Nanobody design against a pyridoxamine 5'-phosphate oxidase family protein

The target is a pyridoxamine 5'-phosphate oxidase family protein from Propionibacteriaceae.

Target sequence, possibly a single domain: MGTGHFITLSEEECLELLSTRSAGRLAWTLDDDIELMPVTHQVVGHSLVMRIAPNAPMAHIEVGQRIAFEVDELDEATRTGWDVVAHGTVQSMNSYSDDAAAVAAGAPKLTWAPGVRRNVMTISITSLSGRAVSSDEPDDQ

Starting nanobody, numbered sequentially like the target: QVQLVESGGGLVQPGRSLRLSCAASGYTGPFIEMAWYRQAPGKQRELVASILLGGRTKYADSVKGRFTISRDNGKNTVYLQMNSLKPEDTAVYYCNVNFGAYWGQGTQVTVSS

Computed backbone of the complex, before any changes:
Amino acid sequence: MGTGHFITLSEEECLELLSTRSAGRLAWTLDDDIELMPVTHQVVGHSLVMRIAPNAPMAHIEVGQRIAFEVDELDEATRTGWDVVAHGTVQSMNSYSDDAAAVAAGAPKLTWAPGVRRNVMTISITSLSGRAVSSDEPDDQ
Amino acid sequence: QVQLVESGGGLVQPGRSLRLSCAASGYTGPFIEMAWYRQAPGKQRELVASILLGGRTKYADSVKGRFTISRDNGKNTVYLQMNSLKPEDTAVYYCNVNFGAYWGQGTQVTVSS
Repeated sequence: MGTGHFITLSEEECLELLSTRSAGRLAWTLDDDIELMPVTHQVVGHSLVMRIAPNAPMAHIEVGQRIAFEVDELDEATRTGWDVVAHGTVQSMNSYSDDAAAVAAGAPKLTWAPGVRRNVMTISITSLSGRAVSSDEPDDQ
Repeated sequence: QVQLVESGGGLVQPGRSLRLSCAASGYTGPFIEMAWYRQAPGKQRELVASILLGGRTKYADSVKGRFTISRDNGKNTVYLQMNSLKPEDTAVYYCNVNFGAYWGQGTQVTVSS
């Protein structure tokens, strides 16, 4: 039998699954196109936090912009898996420098290479949906 | 190479209790679903109880009020507390995770006077 079982996941289950992985796929709009890129993420409360290189395409996403974010785990050998989609709104996009951290630790400014800038994007999750797929029948030994 | 190891089965008298455990290894995150199935001689395997990552449970009607499933996500372990055991609970009990993705080898529970 080739039909799997679908279980609709609750929002709590979806949020928990998002936090078990460190990477997903971020989707956003740019100039009437849909952009899609893999990103690493963290879940903090009901928000997604992503560190973005300043020259990455995602660095142009604006505060207030709507996004979608997807994480999954699919196992073809067992024909099982799950997927979660978060929709959200960008709450902040802040830039940081390693130079600022180094100066705070007391190092002279002139002896440090220019810091690697990091953009930190925070997304407020507005909805979560997800489901799990399992095999049709458990085969015993 | 996910491995499931059941323990806690045995021979007991009616009315007594047993606690089954199933420890999982070889998986890098909590399982979305953990469950116990059982199979008595000459019968089809049936779901006894299941528990989702968020704690949502489901029980077979024949065990409601007597059996309790629980999980420890930090240890990737699922438990089945079986109280007020009856001869009709006699079966091989199988641990299962992720809706049939992985199965243990089973542990025998026998309830007889």

All structures and binding outcomes here are computed predictions, and none has been measured.

Step 1. Q: Is L53I predicted to be tolerated without loss of affinity? A: Yes, and predicted affinity even improves. In the binder's CDR2, Leu53 rests against Glu16 and Leu17 on a target helix, and Ile53 keeps the same partners. Isoleucine is just as hydrophobic but branches closer to the backbone, so it may fit the helix surface better, although the contacts alone do not explain the gain. L53I is carried forward.

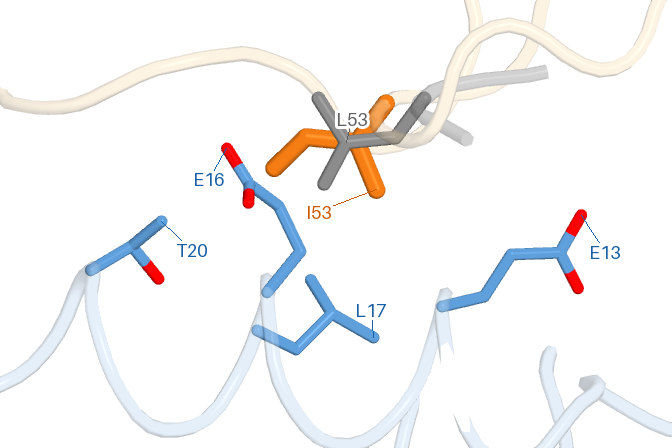
L53I beside the target's Glu13, Glu16, Leu17 and Thr20, with the old side chain in gray, the new one in orange and target residues in blue. Only one of the repeated predictions is pictured each time, with dashes for its possible hydrogen bonds; the text follows the consensus of the predictions, so the two can differ.

Step 2. Q: Tighter or looser binding after G29R/I32V? A: Tighter, the model predicts. In CDR1, Gly29 has no lasting contact, whereas Arg29 forms a salt bridge with the target's Glu73 and lies against its Arg21 despite their shared positive charge. Trimming the binder's Ile32 to valine keeps the target's Leu17 and Trp82 in reach and trades Leu9 for Ala132. Elsewhere, the binder's Tyr27, Ile53 and Ala101 gain contact with the target's Glu73, Glu13 and Thr80, respectively. The salt bridge is a plausible contributor, but the replacements arrive together and neither can be credited alone. Both join the running best.

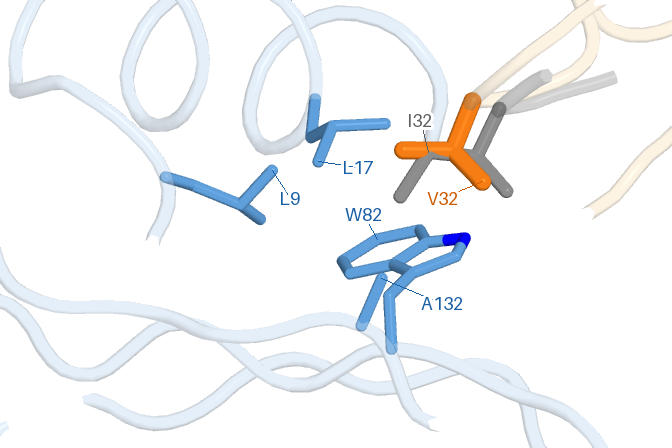
I32V with the target's Leu9, Leu17, Trp82 and Ala132.

Step 3. Q: Indicate whether L52F raises, lowers, or preserves predicted binding to the target. A: It roughly preserves it. Leu52 in CDR2 leans on the target's Glu13, and the larger phenylalanine ring also reaches Ile7 and Leu9. Meanwhile the binder's Val32 shifts its contact from the target's Ala132 to Leu9. There seems to be room for a ring here, but the extra hydrophobic contact brings no clear benefit. The running best keeps Leu52.

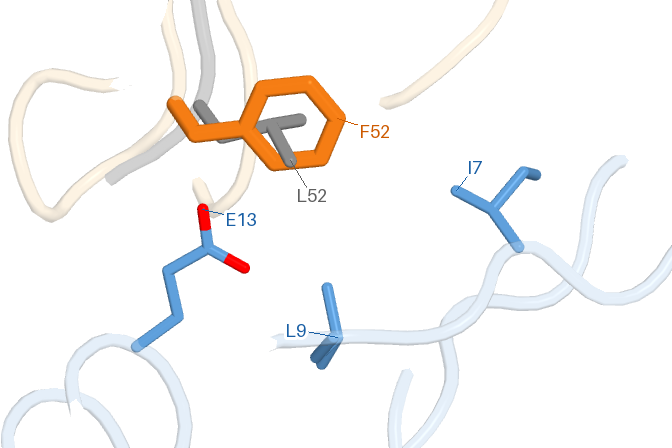
L52F with the target's Ile7, Leu9 and Glu13.

Step 4. Q: Can the binder take A101S without losing predicted affinity? A: No, affinity is predicted to fall. Ala101 in CDR3 sits against the target's Thr78 and Thr80. Serine hydrogen-bonds to both, but keeps the snug side-chain contact only with Thr78. The binder's Tyr102, Tyr27 and Val32 also lose their packing against the target's Thr78, Glu73 and Ala132, respectively. A hydroxyl must shed water to enter an interface, and the new bonds may not repay that cost and the lost packing. Ala101 stays.

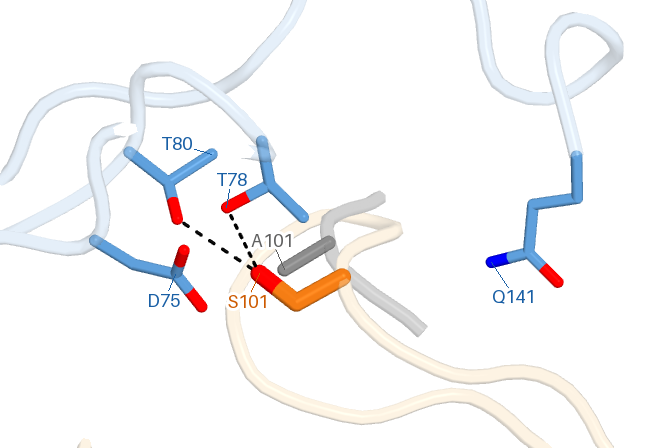
A101S with the target's Asp75, Thr78 and Thr80.

Step 5. Q: Does I53K make modelled binding tighter or looser? A: Far looser. The binder's Ile53 lies across the target's Glu13, Glu16 and Leu17, but with lysine the model cannot place the binder reliably, so no new contacts can be read. Nearby glutamates might seem to invite a positive charge. Yet leucine and isoleucine both work here, which suggests that the site needs a branched hydrophobic group against the target's Leu17 and the carbon stems of those glutamates. Ile53 is retained.

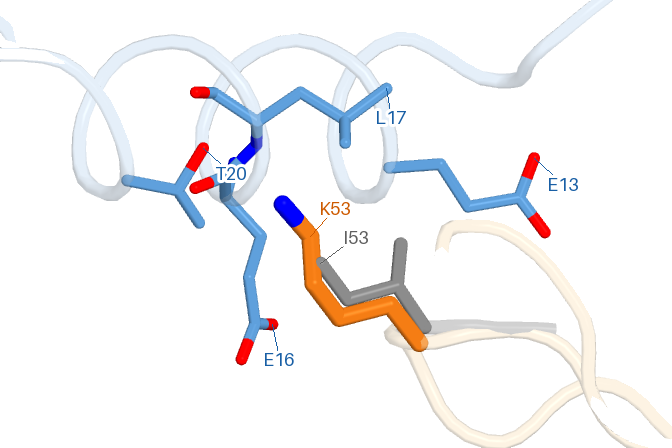
I53K laid onto the earlier design's pose, with the target's Glu13, Glu16, Leu17 and Thr20.

Step 6. Q: Does R29S/F99Y raise, lower, or preserve computed binding? A: It lowers it. Ser29 in CDR1 only grazes the target's Thr20, Arg21 and Glu73, giving up arginine's salt bridge to Glu73. In CDR3, Tyr99 covers the target's Ile7, Ala132 and Ser134 as Phe99 does, and still has a backbone hydrogen bond with Ser135. The lost salt bridge is the more visible change and the likelier cause, though a cost from the tyrosine hydroxyl cannot be excluded. Neither replacement is kept.

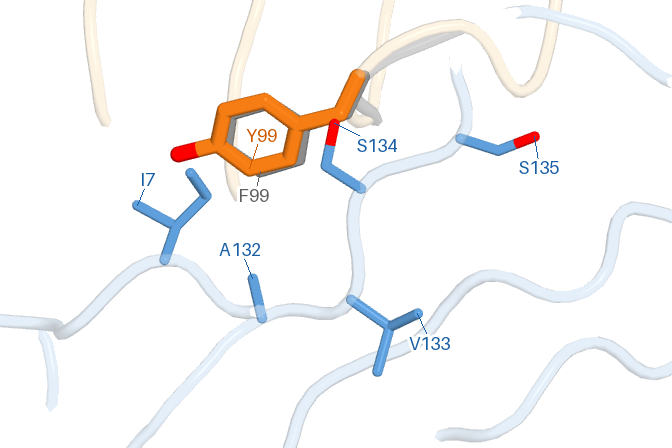
F99Y with the target's Ile7, Ala132, Ser134 and Ser135.

Step 7. Q: Is V32L expected to be tolerated without loss of affinity? A: Yes, with predicted affinity about unchanged. Val32 in CDR1 meets a hydrophobic patch formed by the target's Leu17, Trp82 and Ala132. Leucine keeps Leu17 and Trp82 and exchanges Ala132 for Leu9, much like the original isoleucine. The patch appears to accept several aliphatic shapes. The running best retains Val32.

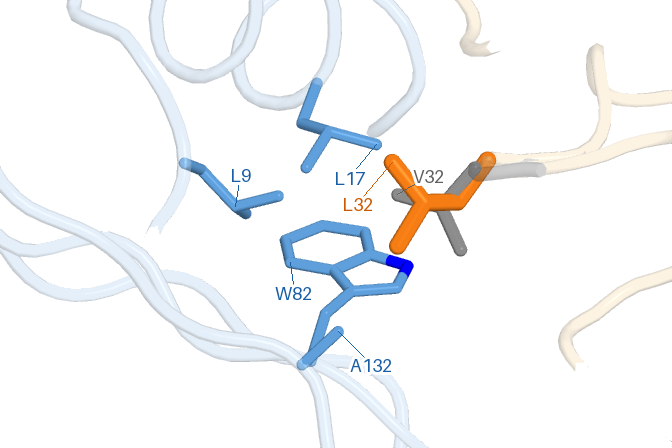
V32L with the target's Leu9, Leu17, Trp82 and Ala132.

Step 8. Q: Tighter or looser predicted binding after Y27F? A: Neither, really. Tyr27 in CDR1 lies against the target's Glu73 and hydrogen-bonds to it. Phenylalanine keeps the ring contact but has no hydroxyl to make the bond. That bond evidently contributes little, perhaps because water can serve the glutamate equally well. Tyr27 stays.

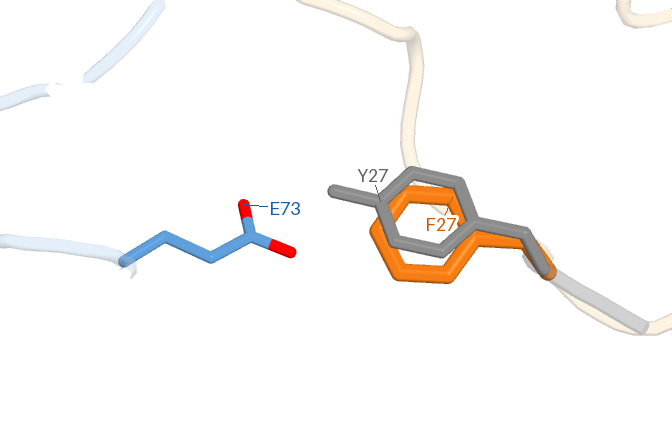
Y27F with the target's Glu73.

Step 9. Q: Indicate whether R56N raises, lowers, or preserves modelled binding. A: It lowers it. Arg56 in CDR2 both forms a salt bridge with the target's Glu13 and hydrogen-bonds to the backbone of its Thr8. The shorter, neutral asparagine manages only a hydrogen bond to Glu13, and the binder's Val32 loses touch with the target's Ala132. Arginine's reach and broad charged tip probably let it tie the target's strand and helix to the binder at once. Arg56 remains in the running best.

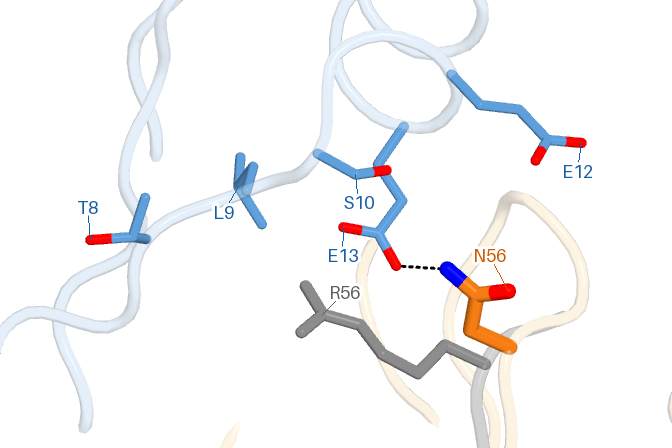
R56N with the target's Thr8, Glu12 and Glu13.

Step 10. Q: Is N98D tolerated without loss of computed affinity? A: No, computed affinity drops. At this CDR3 position, both asparagine and aspartate merely brush the target's Thr80. The binder's Phe99 gains a backbone hydrogen bond with the target's Ser134, while its Tyr27 and Val32 lose packing against the target's Glu73 and Ala132. The direct contacts do not explain the drop. An added negative charge may be unwelcome near this acidic target, or it may disturb the loop. Asn98 is kept.

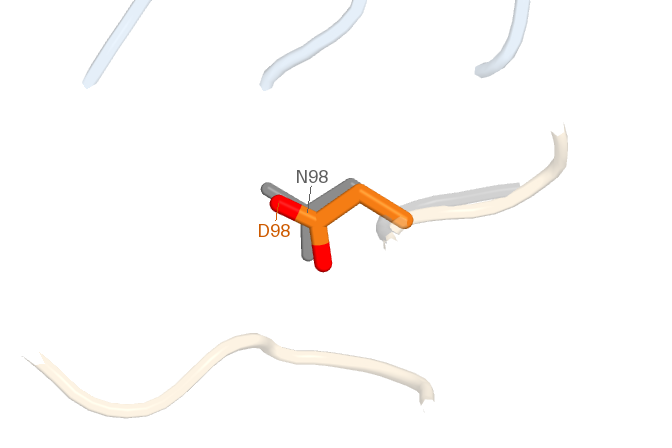
N98D, with no target residue close enough to be drawn.

Step 11. Q: Is binding expected to be tighter or looser after Y27S? A: Neither, really. The binder's Tyr27 offers a ring and a hydrogen bond to the target's Glu73, while the small serine makes no persistent contact at all. Together with Y27F, this suggests that the ring is as dispensable as the hydroxyl. A residue can touch the target without doing much to hold it. The running best is unchanged.

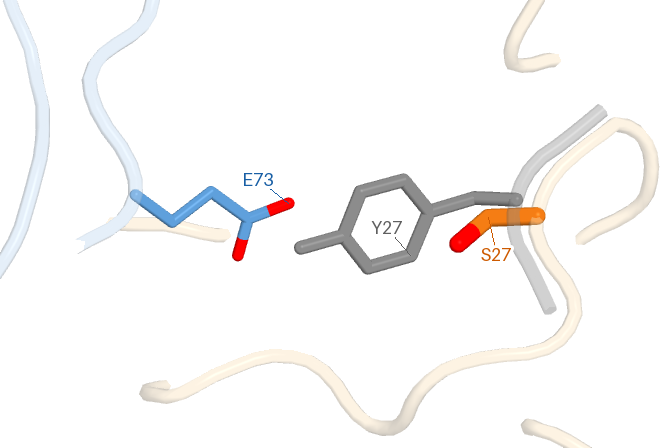
Y27S with the target's Glu73.

Step 12. Q: Does R56G/Y102R raise, lower, or preserve predicted binding? A: It lowers it. Gly56 in CDR2 hardly reaches the target's Glu13, so both the salt bridge and the bond to the Thr8 backbone disappear. In CDR3, Tyr102 hydrogen-bonds to the target's Asp75 and rests on Thr78, whereas Arg102 makes a salt bridge with Asp75 but leaves Thr78. The binder's Val32 also picks up the target's Leu9. Given R56N, losing Arg56 could account for the decline, and the effect of Y102R alone remains unknown. Neither replacement goes forward.

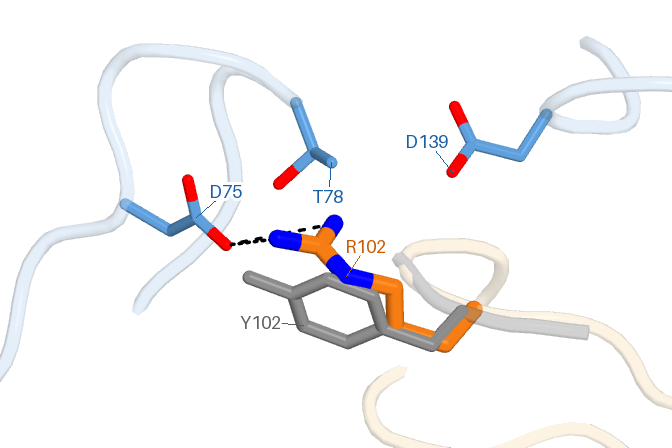
Y102R with the target's Asp75, Thr78 and Asp139.

Step 13. Q: Is R56K predicted to be tolerated without loss of affinity? A: No, the predicted loss is large. The binder's Lys56 pairs with the target's Glu12, abandoning arginine's links to Glu13 and the Thr8 backbone, and the whole pose shifts. The binder's Leu52 now meets the target's Glu16 and Leu17, and its framework Arg45 bonds to the backbone of the target's Asp136. In CDR1, Tyr27 loses the target's Glu73 and Arg29 no longer lies against its Arg21. Positive charge alone is evidently insufficient. As asparagine and glycine also suggest, the site seems to need arginine's flat guanidinium group, which can engage a carboxylate and a backbone together. Arg56 stays.

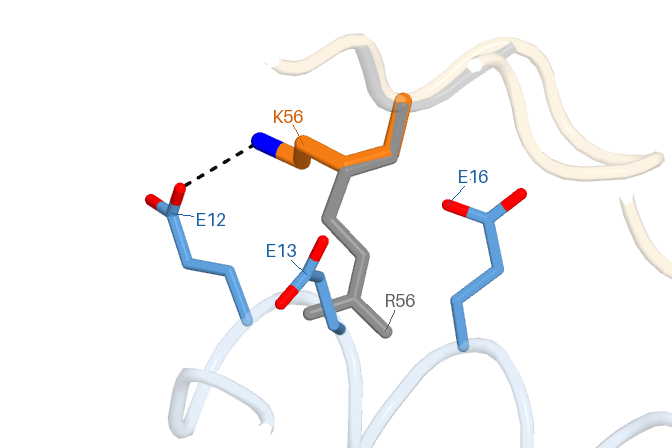
R56K with the target's Glu12, Glu13 and Glu16, the old binder laid onto the new pose.

Step 14. Q: Tighter or looser binding after G54A? A: Tighter, by prediction. Gly54 in CDR2 only skims the target's Glu13 and Glu16, while alanine's methyl group settles against Glu12 and Glu13. It plausibly fills a small gap beside the helix and may also stiffen the loop. The binder's Val32 loses the target's Ala132 here too, so that contact seems a poor guide to the outcome. G54A enters the running best.

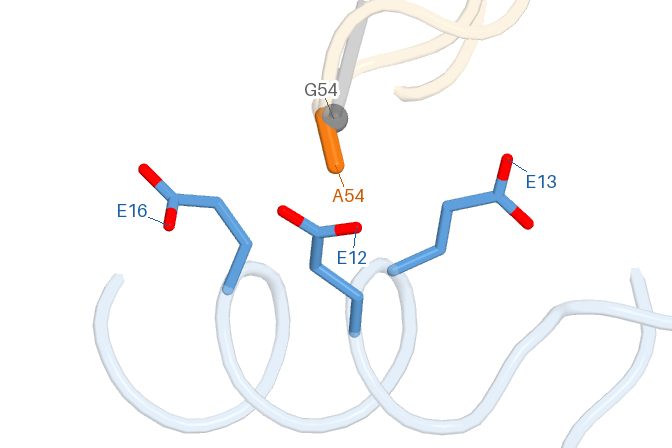
G54A with the target's Glu12, Glu13 and Glu16.

Step 15. Q: Indicate whether Y27E raises, lowers, or preserves computed binding. A: It roughly preserves it. The binder's Tyr27 hydrogen-bonds to the target's Glu73, and Glu27 instead puts a negative charge near that acid. Repulsion might be expected, but a flexible side chain can probably turn toward water. As with phenylalanine and serine, this position appears largely indifferent. Tyr27 is retained.

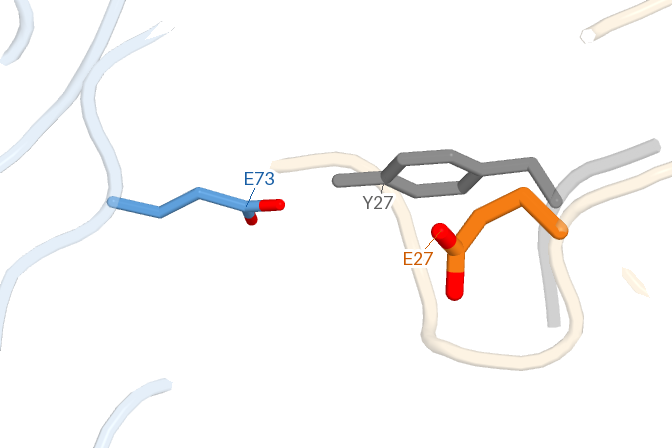
Y27E with the target's Glu73.

The best design overall carries G29R/I32V/L53I/G54A. It is predicted to bind far better than the starting nanobody, with moderate confidence in the modelled interface.

Final sequence: QVQLVESGGGLVQPGRSLRLSCAASGYTRPFVEMAWYRQAPGKQRELVASILIAGRTKYADSVKGRFTISRDNGKNTVYLQMNSLKPEDTAVYYCNVNFGAYWGQGTQVTVSS

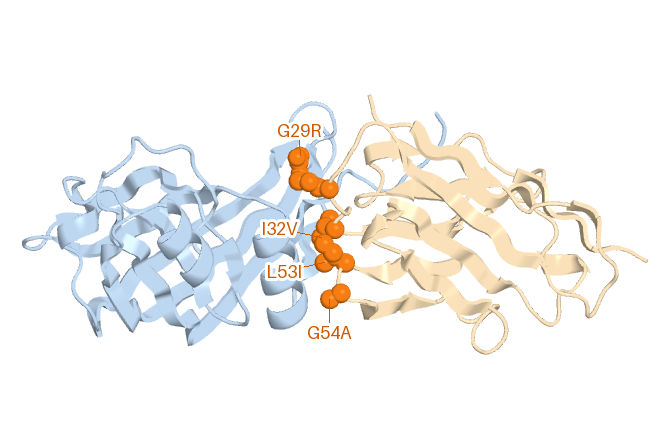
The whole final complex, with the target in pale blue, the binder in pale orange and the side chains that differ from the start as orange spheres.

What does this target want from a binder? The predictions favor a CDR2 that fits closely against the helix bearing the target's Glu12, Glu13, Glu16 and Leu17. That means a branched hydrophobic residue at binder position 53, preferably isoleucine, alanine over glycine at 54, and arginine at 56 to link the target's Glu13 and Thr8 backbone. Position 52 accepts leucine or phenylalanine.

In CDR1, the predictions favor an aliphatic residue at 32 against the target's Leu17 and Trp82, and probably arginine at 29 to pair with its Glu73, though that residue is never varied alone. Position 27 is permissive. In CDR3, Phe99 covers the target's Ile7, Ala132 and Ser134, Ala101 fits against its Thr78 and Thr80, and Tyr102 bonds to its Asp75. Of these, only the preference for alanine is tested in isolation.

The predictions argue against serine at binder position 101, aspartate at 98 and giving up Arg56. Above all, they disfavor lysine at 53 or 56, however inviting the target's nearby glutamates look.